Target, the cell division protein BolA from Pseudomonadota: MQTEQILARLSEHFADGTFDVQGEGNHVDVQVVSEAFAGLRPVRRQQLVYAAVNDLIRDGSLHAINIKALTPAEAE

Starting minibinder, 90 residues: DEEIELVREMMEPSVVYMSEEEAKVYTKGFLKTLSLELLREARKDSEEAIRIVESSEKVQKEFPEVSKEQILRNLRNLLKYVEERIKELQ

Predicted starting complex, target first:
């Protein structure tokens, strides 16, 4: 299951993170809540999440990923 | 320093050490994840990062292992790819 692989990669990359991964077909919605995003511009937050999972996207089984990256304060 | 942090963010540390071909594939894959709104933000930030590097030497002192020319090449490539992606979505 792609969602389980995505969760595993996110957990390795964001040790203090909370994750919500929802998928239908080739489309996946990912929310990451982590203090690692504090002070970062939105594009940089996207890049950090992409870096954690990019090899799964490159293997061709996933065509679209929607990323939401929040600090814990923003998620409350 | 806000200017140094902008350049650091736009250079993406993992991309700096990739071959040009690897960097192109990685960056284009990343840009496909961005909304048009975020792509426009990335375009603005890339343009500002280039201006900062062109106007001062303080960024080169922060990244002593990378030449000014390589920093500018990476940033200009990033801007080019961002502009290409924006065209695809418009």
């Amino acid at each position: 299951m792609q969602t389980e692989q995505i969760l595993a990669r996110l957990s390795e990359h964001f040790a203090d993170g909370t994750f919500d991964v929802q998928g239908e077909g080739n489309h996946v919605d990912v929310q990451v809540v982590s203090e690692a995003f504090a002070g970062l511009r939105p594009v940089r937050r996207q890049q950090l999440v992409y870096a954690a999972v990019n090899d799964l996207i490159r293997d061709g089984s996933l065509h679209a990923i929607n990323i939401k990256a929040l600090t814990p304060a923003e998620a409350e | 320093d806000e200017e140094i942090e902008l350049v650091r963010e736009m250079m993406e540390p993992s991309v700096v050490y990739m071959s040009e071909e690897e960097a192109k594939v990685y960056t284009k894959g990343f840009l496909k994840t961005l909304s048009l709104e975020l792509l426009r933000e990335a375009r603005k930030d890339s343009e500002e990062a280039i201006r900062i590097v062109e106007s001062s030497e303080k960024v080169q002192k922060e990244f002593p292992e990378v030449s000014k020319e390589q920093i500018l090449r990476n940033l200009r490539n990033l801007l080019k790819y961002v502009e290409e992606r924006i065209k695809e979505l418009q």

The site on BolA runs from a loop carrying Arg41 into a helical stretch that offers nonpolar surface (Pro42, Val43, Tyr50), amides (Gln46, Gln47, Asn54) and positive charge (Arg44, Arg58), with Ile65 on a nearby strand. The binder faces it with its first three helices and adjoining loops. All structures here are computer models, and the binding effects are predicted from them, not measured. Each design makes substitutions in the incumbent, the best binder so far.

## Design 1

What does p.Leu34Met do in the loop after helix 2?

It is predicted to be tolerated, and the incumbent stays. Leu34 rests against target Gln46, and the longer methionine also reaches target Val43. Elsewhere, binder Glu9 loses its salt bridge to target Arg41, so gains and losses may cancel.

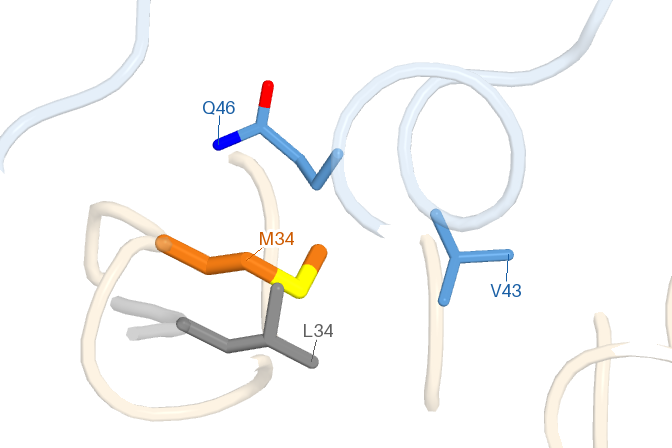
p.Leu34Met beside target Val43 and Gln46, with the old side chain gray, the new one orange and target residues blue. These views use one predicted model apiece and draw its polar contacts as dashes; the description keeps to bonds found in a majority of the models.

## Design 2

How does p.Ser14Glu/p.Gly29Arg fare?

Computed binding goes up, and both substitutions carry forward. Loop residue Ser14 has no lasting partner, whereas glutamate forms a salt bridge with target Arg44, taking over from binder Glu12. Arg29, in helix 2, only grazes target Tyr50, Ile57 and Arg58. The new charge pair is a plausible cause, but neither substitution is tested alone.

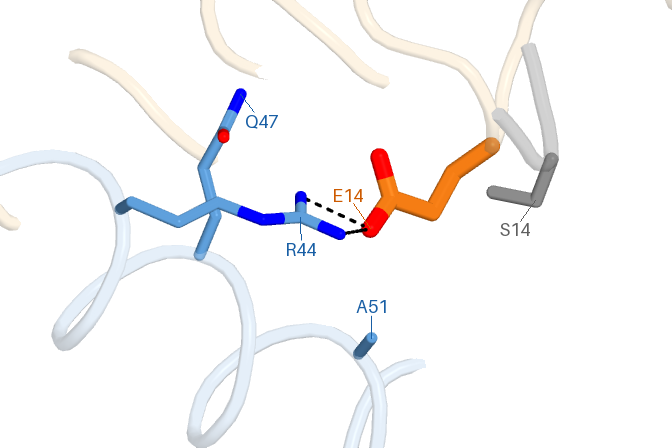
p.Ser14Glu with target Arg44, Gln47 and Ala51.

## Design 3

What follows from p.Arg8Lys/p.Glu14Ser?

The design ranks worse. Position 8, in helix 1, makes no steady contact with either side chain. Serine at 14 gives up the bridge to target Arg44, which returns to binder Glu12. This suggests that Glu14 is the better placed of the two glutamates, though Lys8 could contribute to the loss.

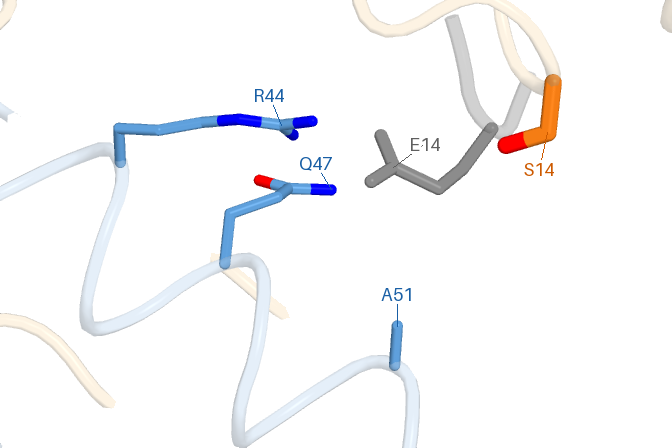
p.Glu14Ser with target Arg44, Gln47 and Ala51.

## Design 4

How does helix 1 respond to p.Leu6Pro/p.Glu9Phe?

The pair is predicted to be damaging. Leu6 lies against target Arg41, while proline loses that contact and may distort the helix. Phe9 still meets target Arg44 and gains a backbone hydrogen bond with target Gln47, but removes a negative charge beside two arginines. Binder Glu14 also loses its salt bridge. Either substitution could be responsible.

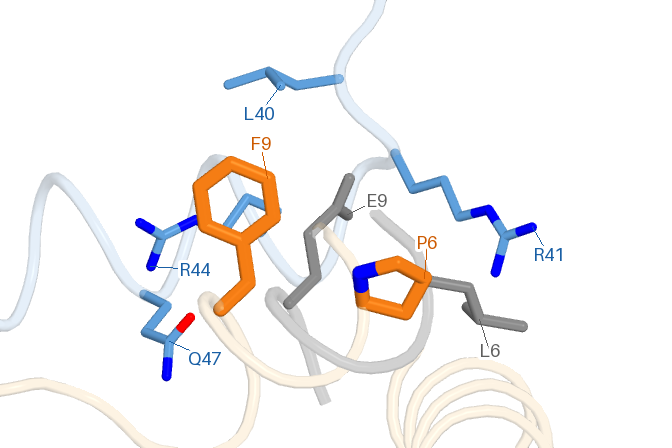
p.Leu6Pro/p.Glu9Phe near target Leu40, Arg41, Arg44 and Gln47.

## Design 5

What is the effect of p.Phe30Met/p.Asn74Asp?

It is a large predicted loss. In the incumbent, Phe30 of helix 2 nestles among target Val43, Gln46, Gln47 and Tyr50, while Asn74 of helix 5 has no steady partner. The variant cannot be placed reliably on BolA, so its contacts are unknown. Flexible methionine may be unable to replace the broad aromatic ring, although this design cannot separate the two changes.

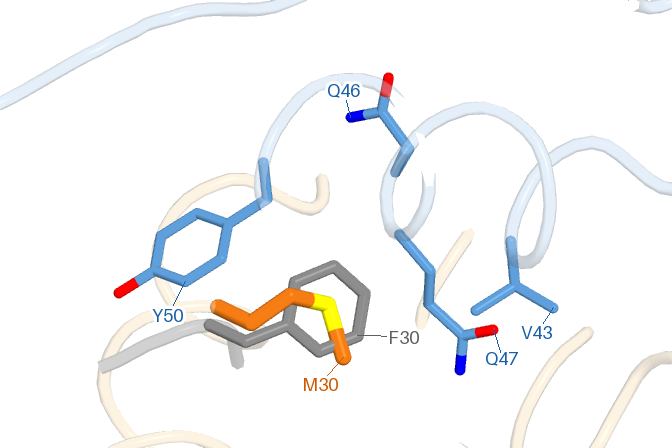
p.Phe30Met among target Val43, Gln46, Gln47 and Tyr50.

## Design 6

Where does p.Thr33Glu, in helix 2, rank?

It ranks far worse. Both side chains lie against target Tyr50 and Ile65, but threonine's backbone hydrogen bond with target Gln46 gives way to a bond to the backbone of Ile65. The likely cost is holding a larger, charged group against mostly nonpolar surface.

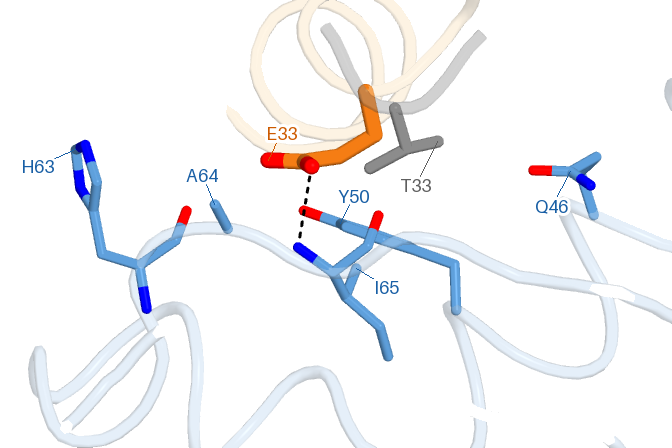
p.Thr33Glu with target Gln46, Tyr50, His63, Ala64 and Ile65.

## Design 7

What comes of p.Met10Leu/p.Glu12Asp?

This is a better predicted binder and becomes the incumbent. In the loop, Glu12 only brushes target Gln47, whereas Asp12 settles against it and bridges to target Arg44. Binder Glu14 trades that bridge for contact with target Ala51. Leu10, in helix 1, adds a faint touch on Gln47 that methionine lacks. The shorter acid seems to fit this spot better, though the gain belongs to the pair.

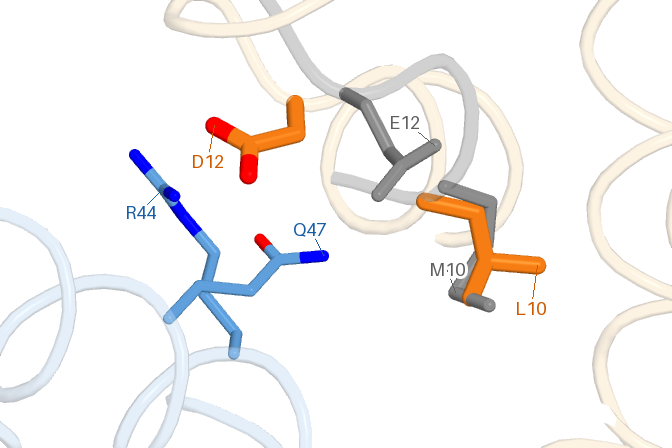
p.Met10Leu/p.Glu12Asp beside target Arg44 and Gln47.

## Design 8

How does p.Asp12Glu/p.Tyr26Glu compare?

Computed binding goes down. Position 12 loses its bridge to target Arg44. In helix 2, Tyr26 covers target Tyr50 and Asn54, and glutamate exchanges those contacts for a salt bridge with target Arg58. The new charge pair apparently cannot repay what is lost across the two positions.

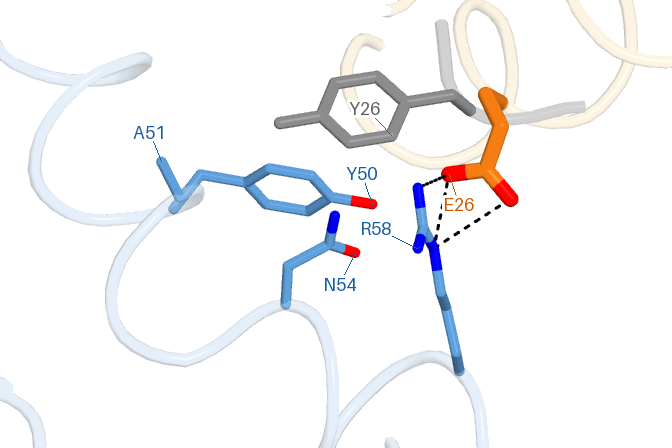
p.Tyr26Glu with target Tyr50, Ala51, Asn54 and Arg58.

## Design 9

What happens with p.Glu2Asp/p.Pro13Leu?

The result is a much poorer predicted binder. Asp2, in helix 1, picks up only a glancing contact with target Arg41. Pro13 skims target Arg44, while leucine presses against target Val43 and Gln47. Its binder neighbours Asp12 and Glu14 lose their packing with target Gln47 and Ala51, respectively. Proline's rigidity may hold this loop in a useful shape, but its role is not isolated.

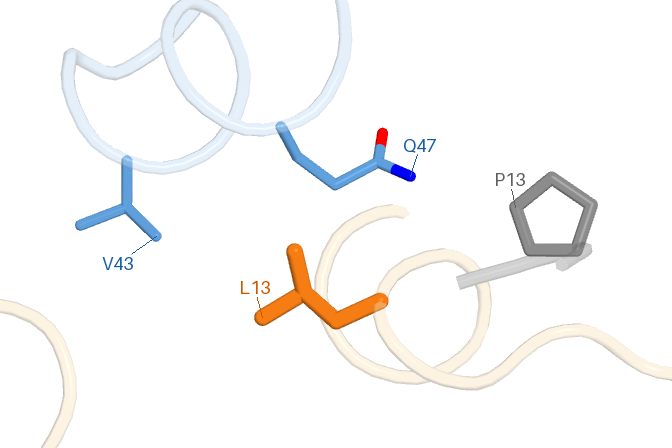
p.Pro13Leu near target Val43 and Gln47, with the old binder laid onto the new pose.

## Design 10

What does p.Asp45Glu do in helix 3?

It is predicted to be advantageous and joins the incumbent. Asp45 just reaches target Arg41, and the longer glutamate also skirts target Val43. Binder Ala42 gains contact with Val43 as binder Phe30 loses it. Extra reach near a positive residue may help, but these small shifts do not clearly explain the gain.

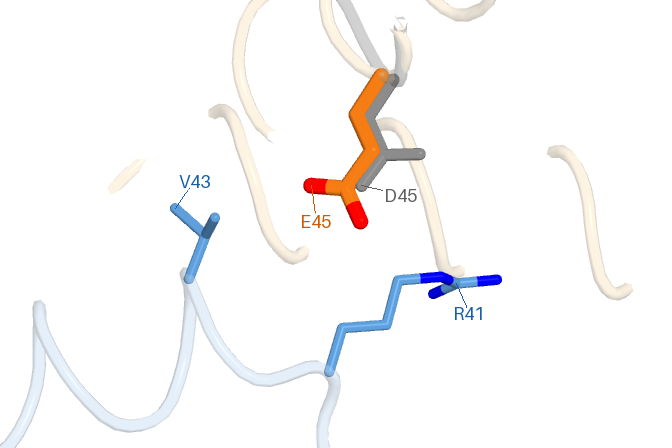
p.Asp45Glu beside target Arg41 and Val43.

## Design 11

How does p.Asn74Asp/p.Val82Ser, in helix 5, fare?

Computed binding is about level, so the incumbent remains. Neither position engages BolA before or after, although binder Asp12 loses its salt bridge in this model. The tolerance of Asp74 here points to p.Phe30Met as the likelier cause of the loss in design 5.

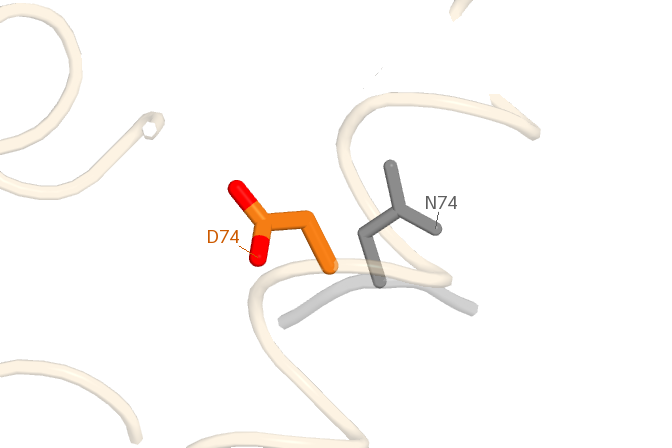
p.Asn74Asp, with no target residue close enough to be drawn.

## Design 12

What is the outcome of p.Tyr17Gly/p.Leu34Met?

These loop substitutions are predicted to be tolerated, but are not kept. Position 17 has no steady target contact either way, and methionine leans on target Gln46 as leucine does. As in design 1, either nonpolar side chain appears to serve at 34.

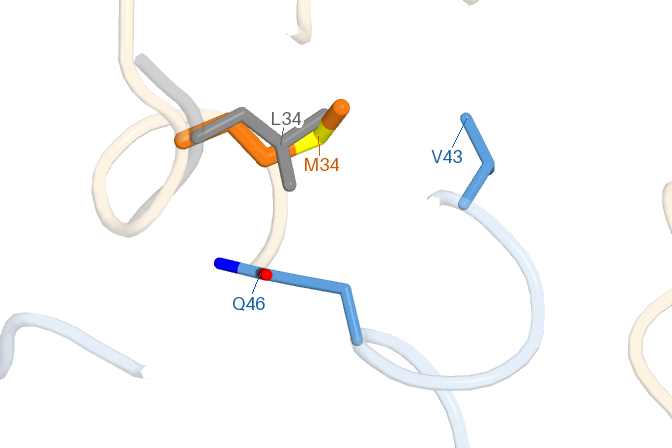
p.Leu34Met with target Val43 and Gln46.

## Design 13

How does helix 3 take p.Leu38Thr?

The substitution brings a predicted loss. Leu38 lightly contacts target Pro42, Val43 and Gln46, and threonine no longer reaches Gln46. Binder Thr33 loses its hydrogen bond to that residue, and binder Ala42 leaves Val43. Although binder Glu45 gains a bridge to target Arg41, the smaller, more polar side chain may support the surrounding interface less well.

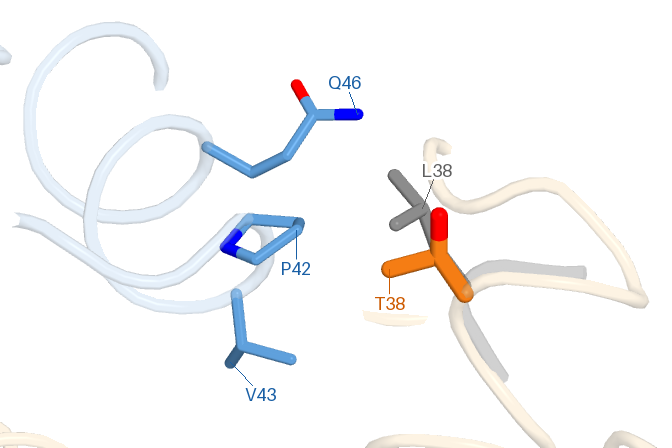
p.Leu38Thr near target Pro42, Val43 and Gln46.

## Design 14

Where does p.Leu10Met/p.Asp12Glu leave the binder?

It ranks worse. Met10 loses the light touch on target Gln47, and Glu12 keeps only a marginal one while ceding target Arg44 to binder Glu14. This mirrors design 7 and suggests that it matters which acid meets the arginine, though positions 10 and 12 again change together.

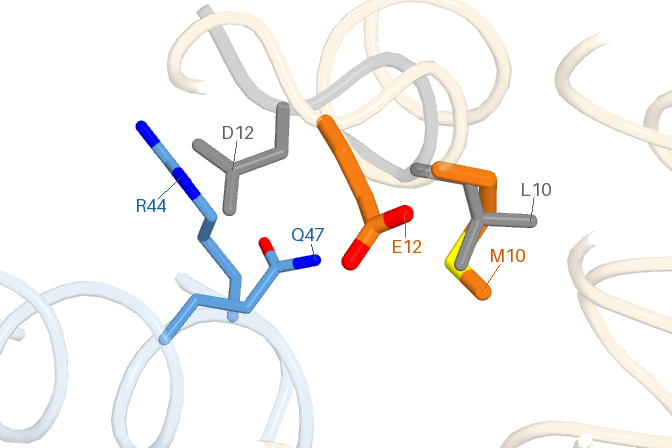
p.Leu10Met/p.Asp12Glu beside target Arg44 and Gln47.

## Design 15

What does p.Asp12His do by itself?

It is predicted to be damaging. Histidine stays against target Gln47 and adds a hydrogen bond to it, but the loop's salt bridge to target Arg44 disappears. With Leu10 unchanged, position 12 matters in its own right, probably through the charge and short reach of aspartate.

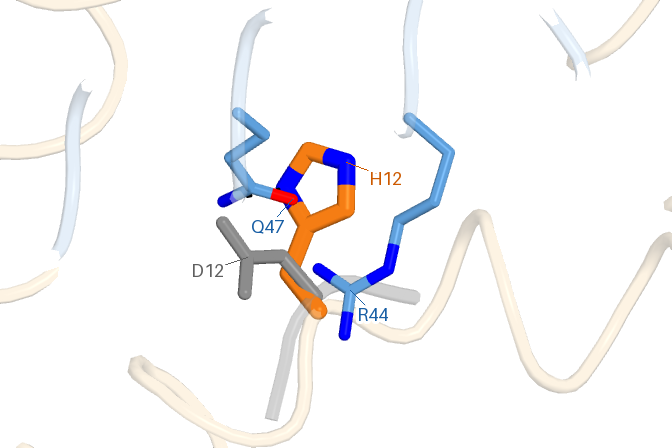
p.Asp12His beside target Arg44 and Gln47.

## Design 16

How does p.Tyr26Glu fare alone?

Computed binding falls. Glu26 contacts and hydrogen-bonds to target Tyr50 and bridges to target Arg58, but loses tyrosine's contact with target Asn54. Farther off, binder Asp12 lets go of target Arg44 and Gln47. The aromatic ring may seat helix 2 in a way that the added polar bonds cannot.

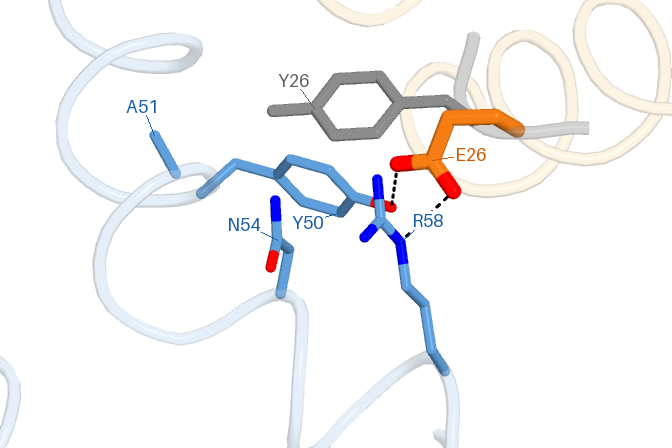
p.Tyr26Glu with target Tyr50, Ala51, Asn54 and Arg58.

## The best design

Design 10 is the best overall, carrying p.Met10Leu/p.Glu12Asp/p.Ser14Glu/p.Gly29Arg/p.Asp45Glu. It is a far better predicted binder than the start, and its interface is modelled with confidence.

Its sequence: DEEIELVRELMDPEVVYMSEEEAKVYTKRFLKTLSLELLREARKESEEAIRIVESSEKVQKEFPEVSKEQILRNLRNLLKYVEERIKELQ

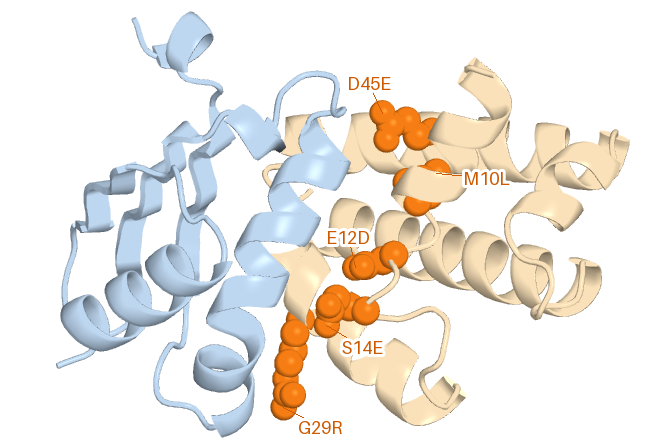
The final complex, with the target pale blue, the binder pale orange and side chains that differ from the start as orange spheres.

## What does BolA want from a binder?

The predictions favor an uncharged, largely aromatic contact patch on helix 2. Binder Tyr26 covers target Tyr50 and Asn54, binder Phe30 sits among target Gln46, Gln47 and Tyr50, and the compact binder Thr33 meets target Tyr50 and Ile65. Nearby on the binder, leucine or methionine suits position 34, and leucine is preferred to threonine at 38.

Around the target's arginines, they favor carefully placed acids: a short Asp12 for target Arg44, Glu14 beside it, and a longer Glu45 near target Arg41. Binder Leu6 and Glu9 also engage Arg41, and they and Pro13 look worth keeping, on the evidence of paired substitutions only.

The predictions disfavor glutamate at binder positions 26 and 33, histidine at 12 and, less certainly, removing the ring at 30 or putting proline in helix 1. An added salt bridge or hydrogen bond is no assurance of better computed binding when existing packing is lost with it.